Researcher: The target is a CASTOR ACT domain-containing protein, possibly a single domain of it: MARMTLAVHSQLYSIHSFSPDASIAAEIFQQDMFFVGKTKDELSVVVPAELNLDSLEEESNWRCIEVIGPLGFSMTGILASVSGALADADISIFAISTFDTDYILVKRDKLSKAIIALKKKNYQITEY

The starting nanobody, numbered sequentially along its chain, is: EVQLVESGGGLVQAGGSLRLSCVASGISISYRIMAWYRQPPGNERDWVATIRGGSTIYADSVKGRFTVSRDNAKNTLYLQMNSLEPEDTATYYCWDNRENIWGQGTLVTVSS

Co-folded model of the target and the binder:
Amino acid sequence: MARMTLAVHSQLYSIHSFSPDASIAAEIFQQDMFFVGKTKDELSVVVPAELNLDSLEEESNWRCIEVIGPLGFSMTGILASVSGALADADISIFAISTFDTDYILVKRDKLSKAIIALKKKNYQITEY
Amino acid sequence: EVQLVESGGGLVQAGGSLRLSCVASGISISYRIMAWYRQPPGNERDWVATIRGGSTIYADSVKGRFTVSRDNAKNTLYLQMNSLEPEDTATYYCWDNRENIWGQGTLVTVSS
Repeated sequence: MARMTLAVHSQLYSIHSFSPDASIAAEIFQQDMFFVGKTKDELSVVVPAELNLDSLEEESNWRCIEVIGPLGFSMTGILASVSGALADADISIFAISTFDTDYILVKRDKLSKAIIALKKKNYQITEY
Repeated sequence: EVQLVESGGGLVQAGGSLRLSCVASGISISYRIMAWYRQPPGNERDWVATIRGGSTIYADSVKGRFTVSRDNAKNTLYLQMNSLEPEDTATYYCWDNRENIWGQGTLVTVSS
């Protein structure tokens, strides 16, 4: 059976909070990776740290861990397993699921600890 | 209906090169996340490389030696393997993310 592989992105990311009525800046769509979550109560945007946005609040200094695979089977609980390993190590996360995969953000200063914790759970870790 | 068929494996001396092919049917490989894995004798199946859109990522053990590419017109994924080492001996599998489907594998043996 194949080991689950996770890839660490080299960039820093920021998580921004906007009012739910805010417009999404066109500049965001030019980024290679960004995430937007909108509800009736909030607009949340994840972008590379170098992108400056006029947001209500910002949480800086995140690194991104991406699930490479294998995915998509009845491998339900992949995100739960990864987040559980990090929780066991007292590492807070910001998790994002897309059509193809999951992305897990951890604070930059926790990345080394996160990698150790994940390797102990038999995850293969690679870098972008 | 969806099928992946690997080929191009064989016996090669250390330092040599091989190109593996994975022909897909029942899906278009364009823009899909696809990957190569390998299973050394007596070991687990390990990740080698992934391609998605125009980007690629490699396991540390193969960086600089292996290259993944695809030919959308032939619906074929390739793994170019250079500077082969005995540790690269394995059955190589092609994988499609969306369908979570594997090929049958192709054996690569690298002799010292």

Modeller: All structures and binding effects here are computed predictions, and none is an experimental measurement.

Researcher: In the binder's CDR2, I57 rests against target T126 and Y128. Does the I57A variant lose affinity?

Modeller: Yes, it is predicted to, so the starting design remains the baseline. The variant has no reliable modelled pose, but alanine is probably too short to cover those residues.

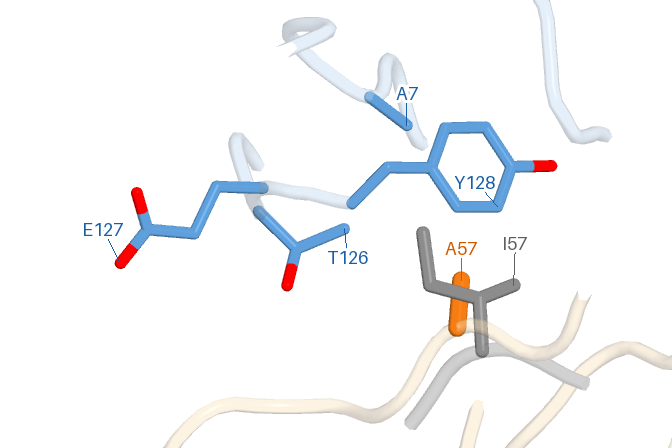
I57A near target T126 and Y128, with the old side chain gray, the new one orange and target residues blue. Dashes in these pictures mark polar contacts in a single prediction; some don't hold up in repeat predictions, and the text doesn't count them.

Researcher: Binder S55, also in CDR2, has no lasting target contact. Would you expect S55N to destabilise the complex?

Modeller: No, stability likely stays the same. Asparagine finds no partner either. Elsewhere, binder E44 meets target R3 and binder W47 forms a backbone hydrogen bond to target Q124, without evident benefit.

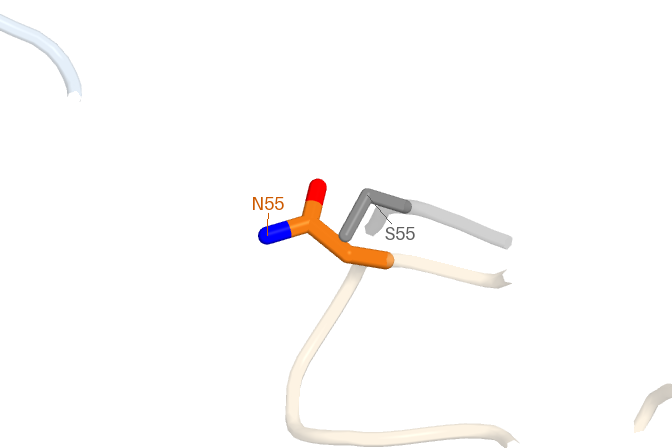
S55N, with no target residue close enough to draw.

Researcher: Binder S28 in CDR1 also lacks a steady contact. What's the verdict on S28D?

Modeller: Neutral, with predicted binding unchanged. The aspartate doesn't engage the target, so its charge presumably has little to act on.

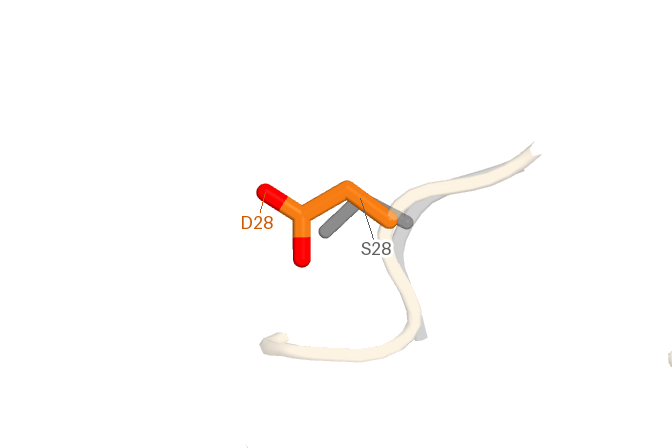
S28D, with no target residue in drawing range.

Researcher: Binder Y58 in CDR2 makes a backbone hydrogen bond to T126 on a target strand. True or false: relative to the baseline, Y58F would favor binding.

Modeller: False; predicted binding is unaffected. Phenylalanine only grazes T126, and the salt bridge between binder D46 and target R3 disappears. Neither that bridge nor the tyrosine hydroxyl seems essential.

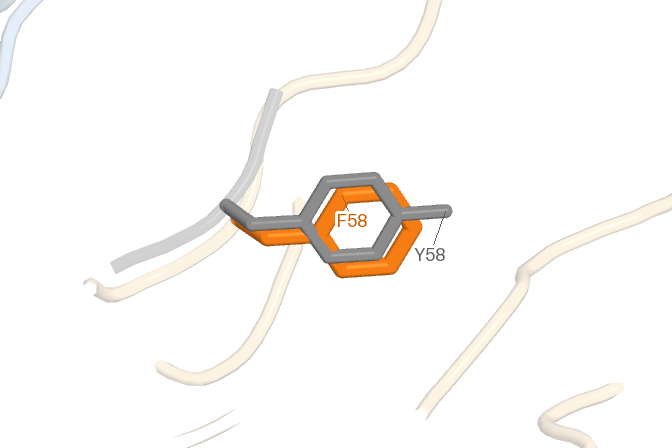
Y58F, with no target residue near enough to show.

Researcher: Back to binder I57, which lies against target T126 and Y128. Does I57R lose affinity?

Modeller: No, predicted affinity is preserved. Arginine lies along Y128, hydrogen-bonds to it and forms a salt bridge with target E66. Other contacts shift, including loss of binder Y58's backbone bond. A long side chain seems able to replace isoleucine where alanine cannot, though the charge brings no net gain.

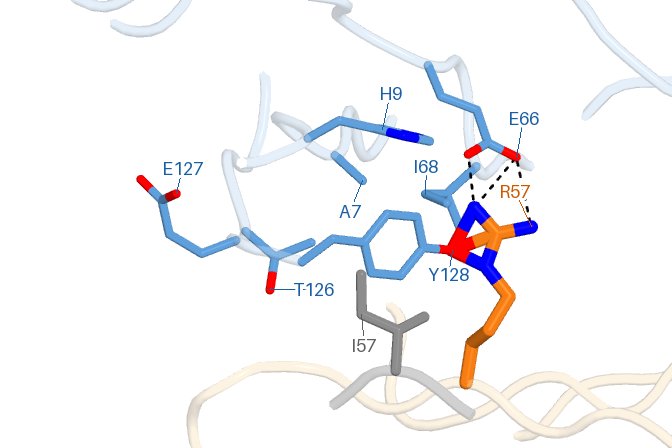
I57R near target E66, T126 and Y128.

Researcher: In CDR3, binder N100 sits against G72 in a target loop. Would you expect N100G to destabilise the complex?

Modeller: No, stability is likely unchanged. Glycine gives up the contact, while binder N97 reaches target L71 and binder D60 hydrogen-bonds to target T126. Either the lost contact matters little or these compensate.

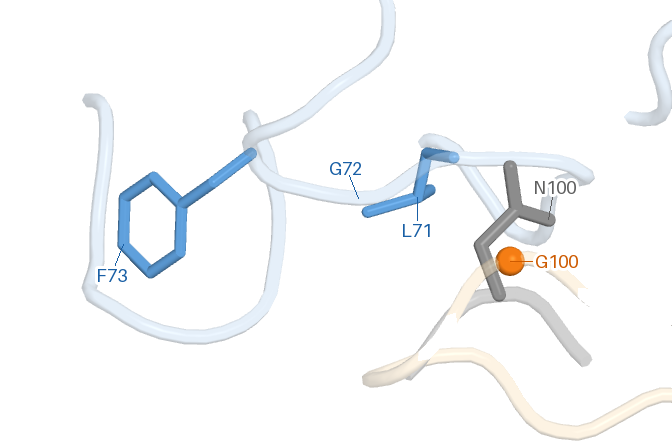
N100G beside target L71, G72 and F73.

Researcher: Binder R52 in CDR2 forms a salt bridge with target E66 and a hydrogen bond to target Y103. What's the verdict on R52Y?

Modeller: Strongly unfavourable, with much weaker predicted binding. No dependable pose emerges, so the cause is uncertain. A large, rigid ring may fit poorly beside target E66 and D100.

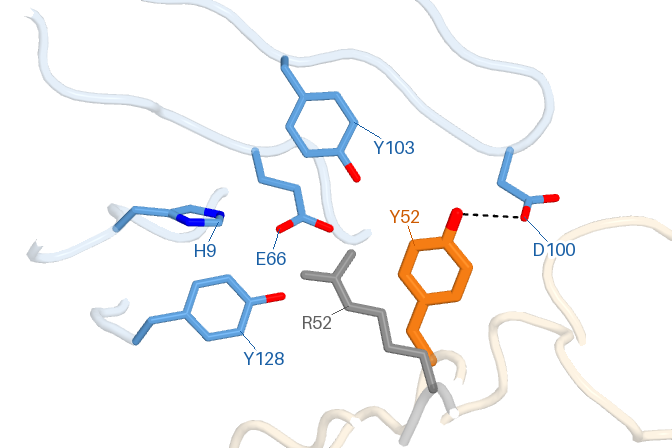
R52Y near target E66, D100 and Y103.

Researcher: Take binder N100 again, against target G72. True or false: N100Q would favor binding.

Modeller: False; modelled binding stays level. Glutamine keeps that contact and hydrogen-bonds to the backbone of target L71 and G72, while the bridge to target R3 is lost. With glycine equally acceptable, this position appears tolerant.

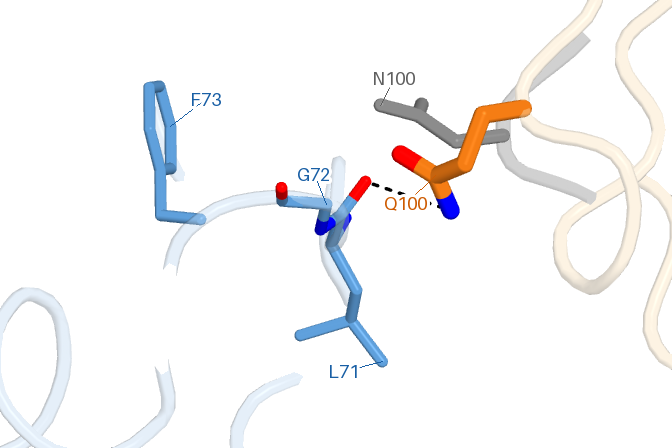
N100Q beside target L71, G72 and F73.

Researcher: Binder I33 in CDR1 touches target D100. Does I33R lose affinity?

Modeller: No, affinity is expected to hold. Arginine forms a salt bridge with target E66, hydrogen-bonds to T101 and the V67 backbone, and contacts I68, D100 and T101. Binder Y58 loses its backbone bond. The cost of stripping water from a charged group may cancel the gains.

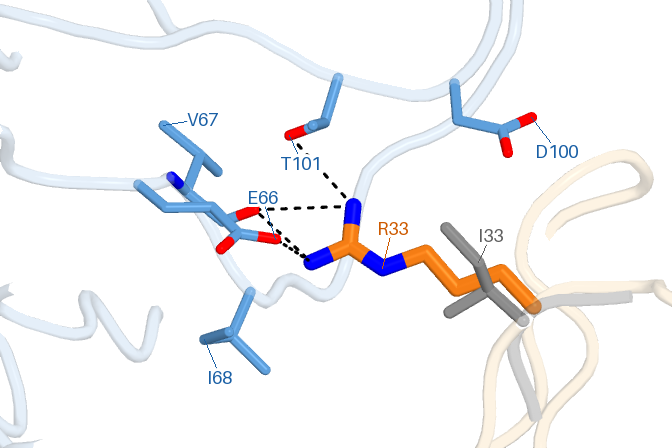
I33R among target E66, V67, I68, D100 and T101.

Researcher: Would you expect Y58R, at the binder residue with the backbone bond to target T126, to destabilise the complex?

Modeller: No, stability likely stays the same. Like phenylalanine, arginine only brushes T126, and the bridge to target R3 goes. An aromatic ring seems unnecessary here.

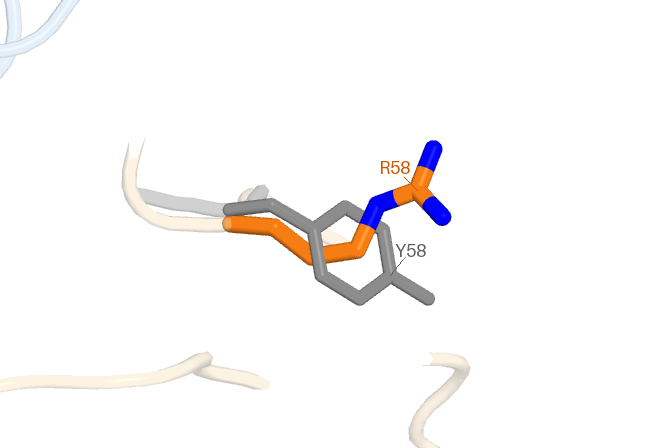
Y58R, with no target residue close enough to draw.

Researcher: Binder R98 in CDR3 leans on F99 in a target loop. What's the verdict on R98Y?

Modeller: Neutral, with no predicted change in binding. Tyrosine makes only slight contact with F99, so the two rings apparently don't stack usefully. Binder W47 gains a backbone bond to target Q124.

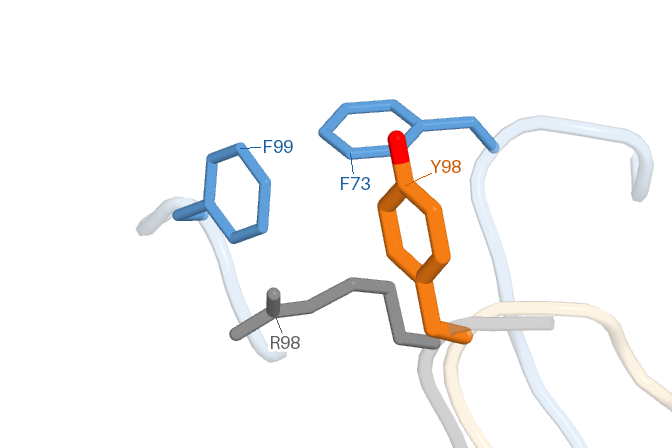
R98Y near target F73 and F99.

Researcher: Binder I33 touches target D100, while G54 in CDR2 has no steady contact. True or false: I33M together with G54R would favor binding.

Modeller: True, as predicted, and this variant becomes the baseline. Methionine keeps the D100 contact and also reaches target I68, while R54 finds no lasting partner. Binder N97 gains a hydrogen bond to the D100 backbone, and the bridge to target R3 is lost. A flexible, nonpolar chain plausibly suits I68, but neither substitution can be credited separately.

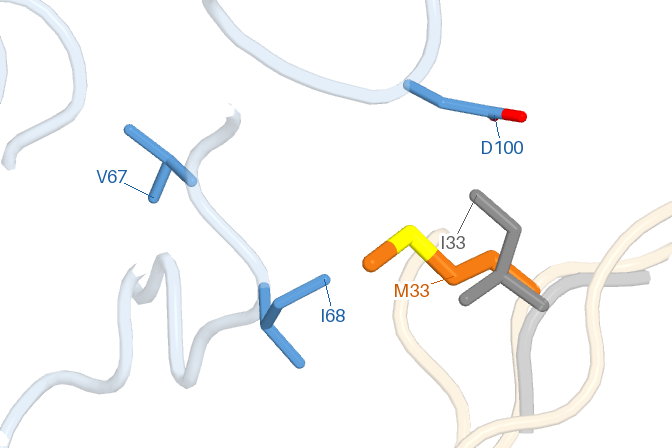
I33M near target V67, I68 and D100.

Researcher: In this baseline, binder R52 forms salt bridges with target E66 and D100 and hydrogen-bonds to target Y103. Does R52H lose affinity?

Modeller: No, it gains predicted affinity and is carried forward. Histidine sits against D100 and hydrogen-bonds to it. Binder R98 now forms a salt bridge with D100, while binder M33 loses touch with that aspartate. A compact polar ring may fit where tyrosine's larger one does not, although tyrosine was tried on the earlier baseline. Bridging to E66 appears dispensable.

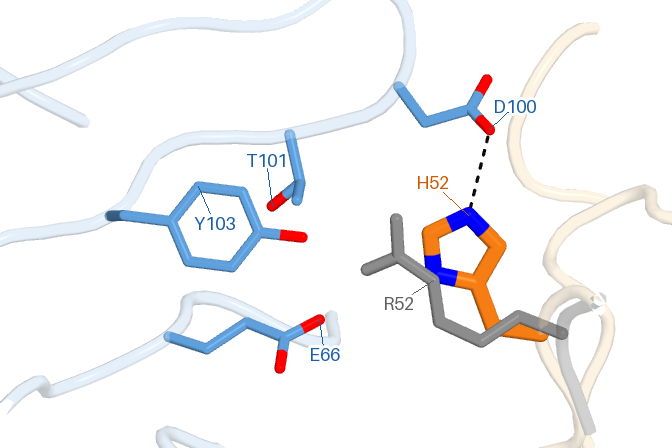
R52H near target E66, D100, T101 and Y103.

Researcher: Binder Y58 still has its backbone bond to target T126. Would you expect Y58H to destabilise the complex?

Modeller: No, stability is likely unaffected. Histidine hardly meets T126, matching the other replacements and suggesting that this side chain contributes little.

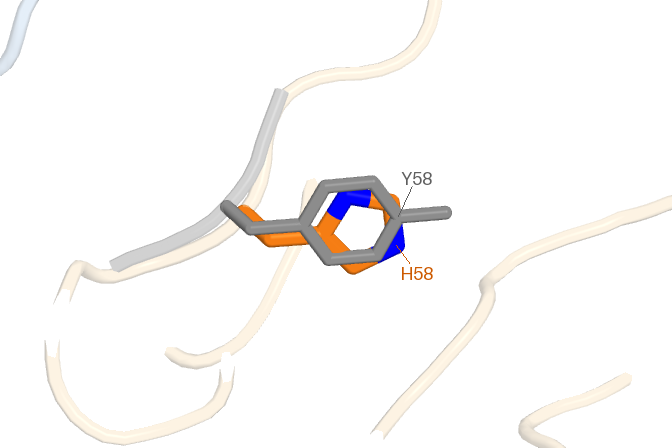
Y58H, with no target residue in drawing range.

Researcher: What's the verdict on combining S55N and Y58H, where binder S55 has no steady contact and Y58 bonds to target T126?

Modeller: Neutral. Predicted binding is unchanged, and neither substitution is kept. N55 remains unengaged and H58 only skims T126, with no sign that they help each other.

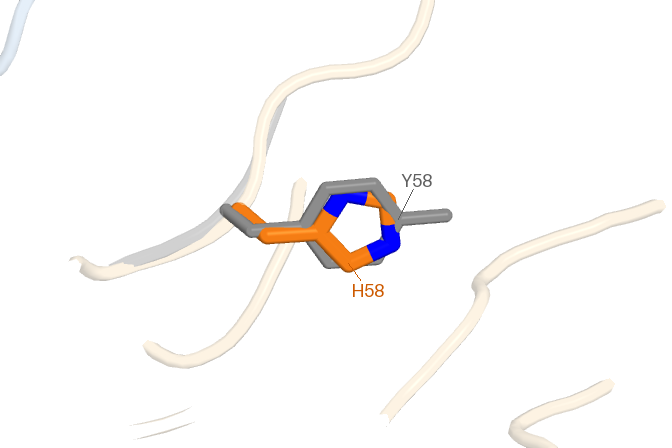
Y58H in the paired variant, with no target residue near enough to show.

Researcher: Binder M33 now contacts target I68 and T101, and N97 in CDR3 hydrogen-bonds to the backbone of target D100. True or false: M33F with N97F would favor binding.

Modeller: False; it is predicted to disfavor binding strongly. F33 contacts target I68, D100 and T101, and F97 contacts M75 and D100, but the hydrogen bond is gone. The rings may crowd D100 and cover polar groups without satisfying them. Either substitution, or both, could be responsible.

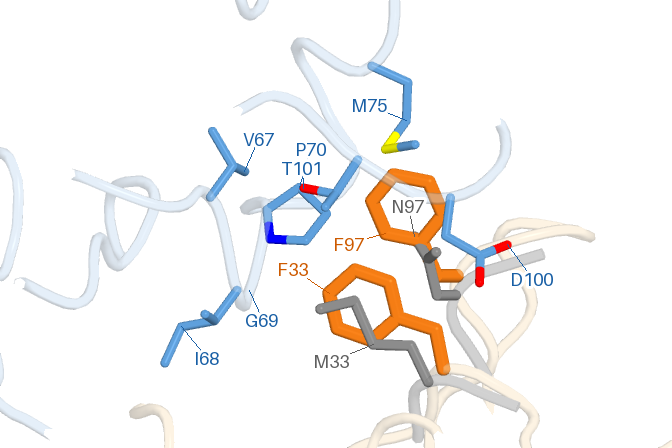
M33F and N97F near target I68, M75, D100 and T101.

Researcher: Binder I57 still rests on target T126 and Y128. Does I57G lose affinity?

Modeller: Yes, predicted affinity is lost, so isoleucine stays. Glycine retains only a faint contact with Y128. Since alanine also fares worse and arginine holds level, the position probably needs enough side chain to cover that ring.

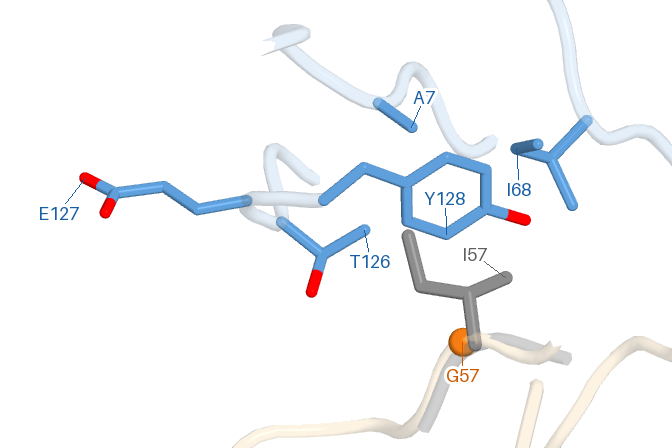
I57G near target T126 and Y128.

Researcher: Binder W95 in CDR3 lies against P70 in a target loop. Would you expect W95Y to destabilise the complex?

Modeller: No, the complex is likely stabilised, and the substitution is kept. Tyrosine preserves the P70 contact and hydrogen-bonds to the backbone of target L71. Binder N97 switches its backbone partner from target D100 to I68, and binder Y58 loses its bond to target T126. Tyrosine plausibly suits this loop by offering a ring for the proline and a hydroxyl for the neighbouring backbone.

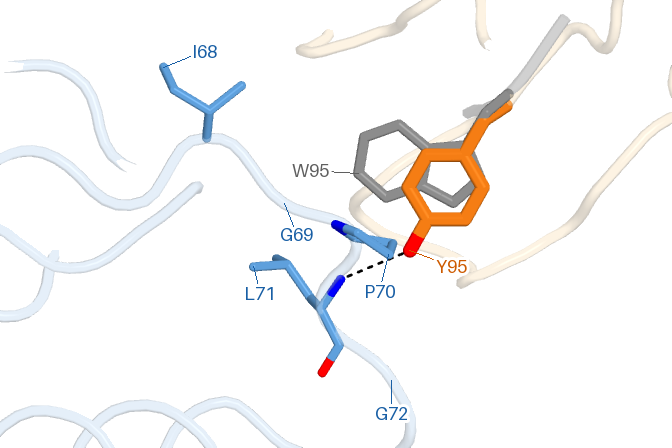
W95Y beside target I68, P70, L71 and G72.

Researcher: Which design is best overall?

Modeller: That last variant, carrying I33M, R52H, G54R and W95Y. It is predicted to bind far better than the start, with a confidently modelled interface. Its sequence is: EVQLVESGGGLVQAGGSLRLSCVASGISISYRMMAWYRQPPGNERDWVATIHGRSTIYADSVKGRFTVSRDNAKNTLYLQMNSLEPEDTATYYCYDNRENIWGQGTLVTVSS

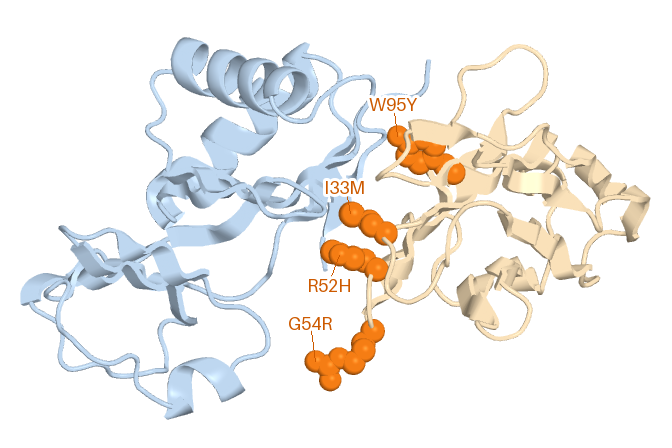
The final complex, with the target pale blue, the binder pale orange and side chains that differ from the start as orange spheres.

Researcher: What does this target want from a binder?

Modeller: The predictions favor aromatic cover for target P70, supplied by binder Y95 and the framework residues Y37 and W102. Framework W47 lies across target T5, I68 and T126, and R45 meets target A2, though no framework position was varied.

They also favor a substantial side chain at binder 57 against target Y128, a compact polar histidine at 52 against target D100, and a hydroxyl-bearing ring at 95 that reaches the L71 backbone. Binder N97 hydrogen-bonds to the backbone of target I68, and M33 lies against target I68 and T101, with methionine's benefit seen only alongside G54R.

Binder R98 and N100 touch target F99 and G72 but tolerate the replacements tried, as do positions 28, 55 and 58. The predictions argue against shrinking 57 to alanine or glycine, placing tyrosine at 52, or putting phenylalanine at both 33 and 97. Extra salt bridges to target E66 bring no predicted gain.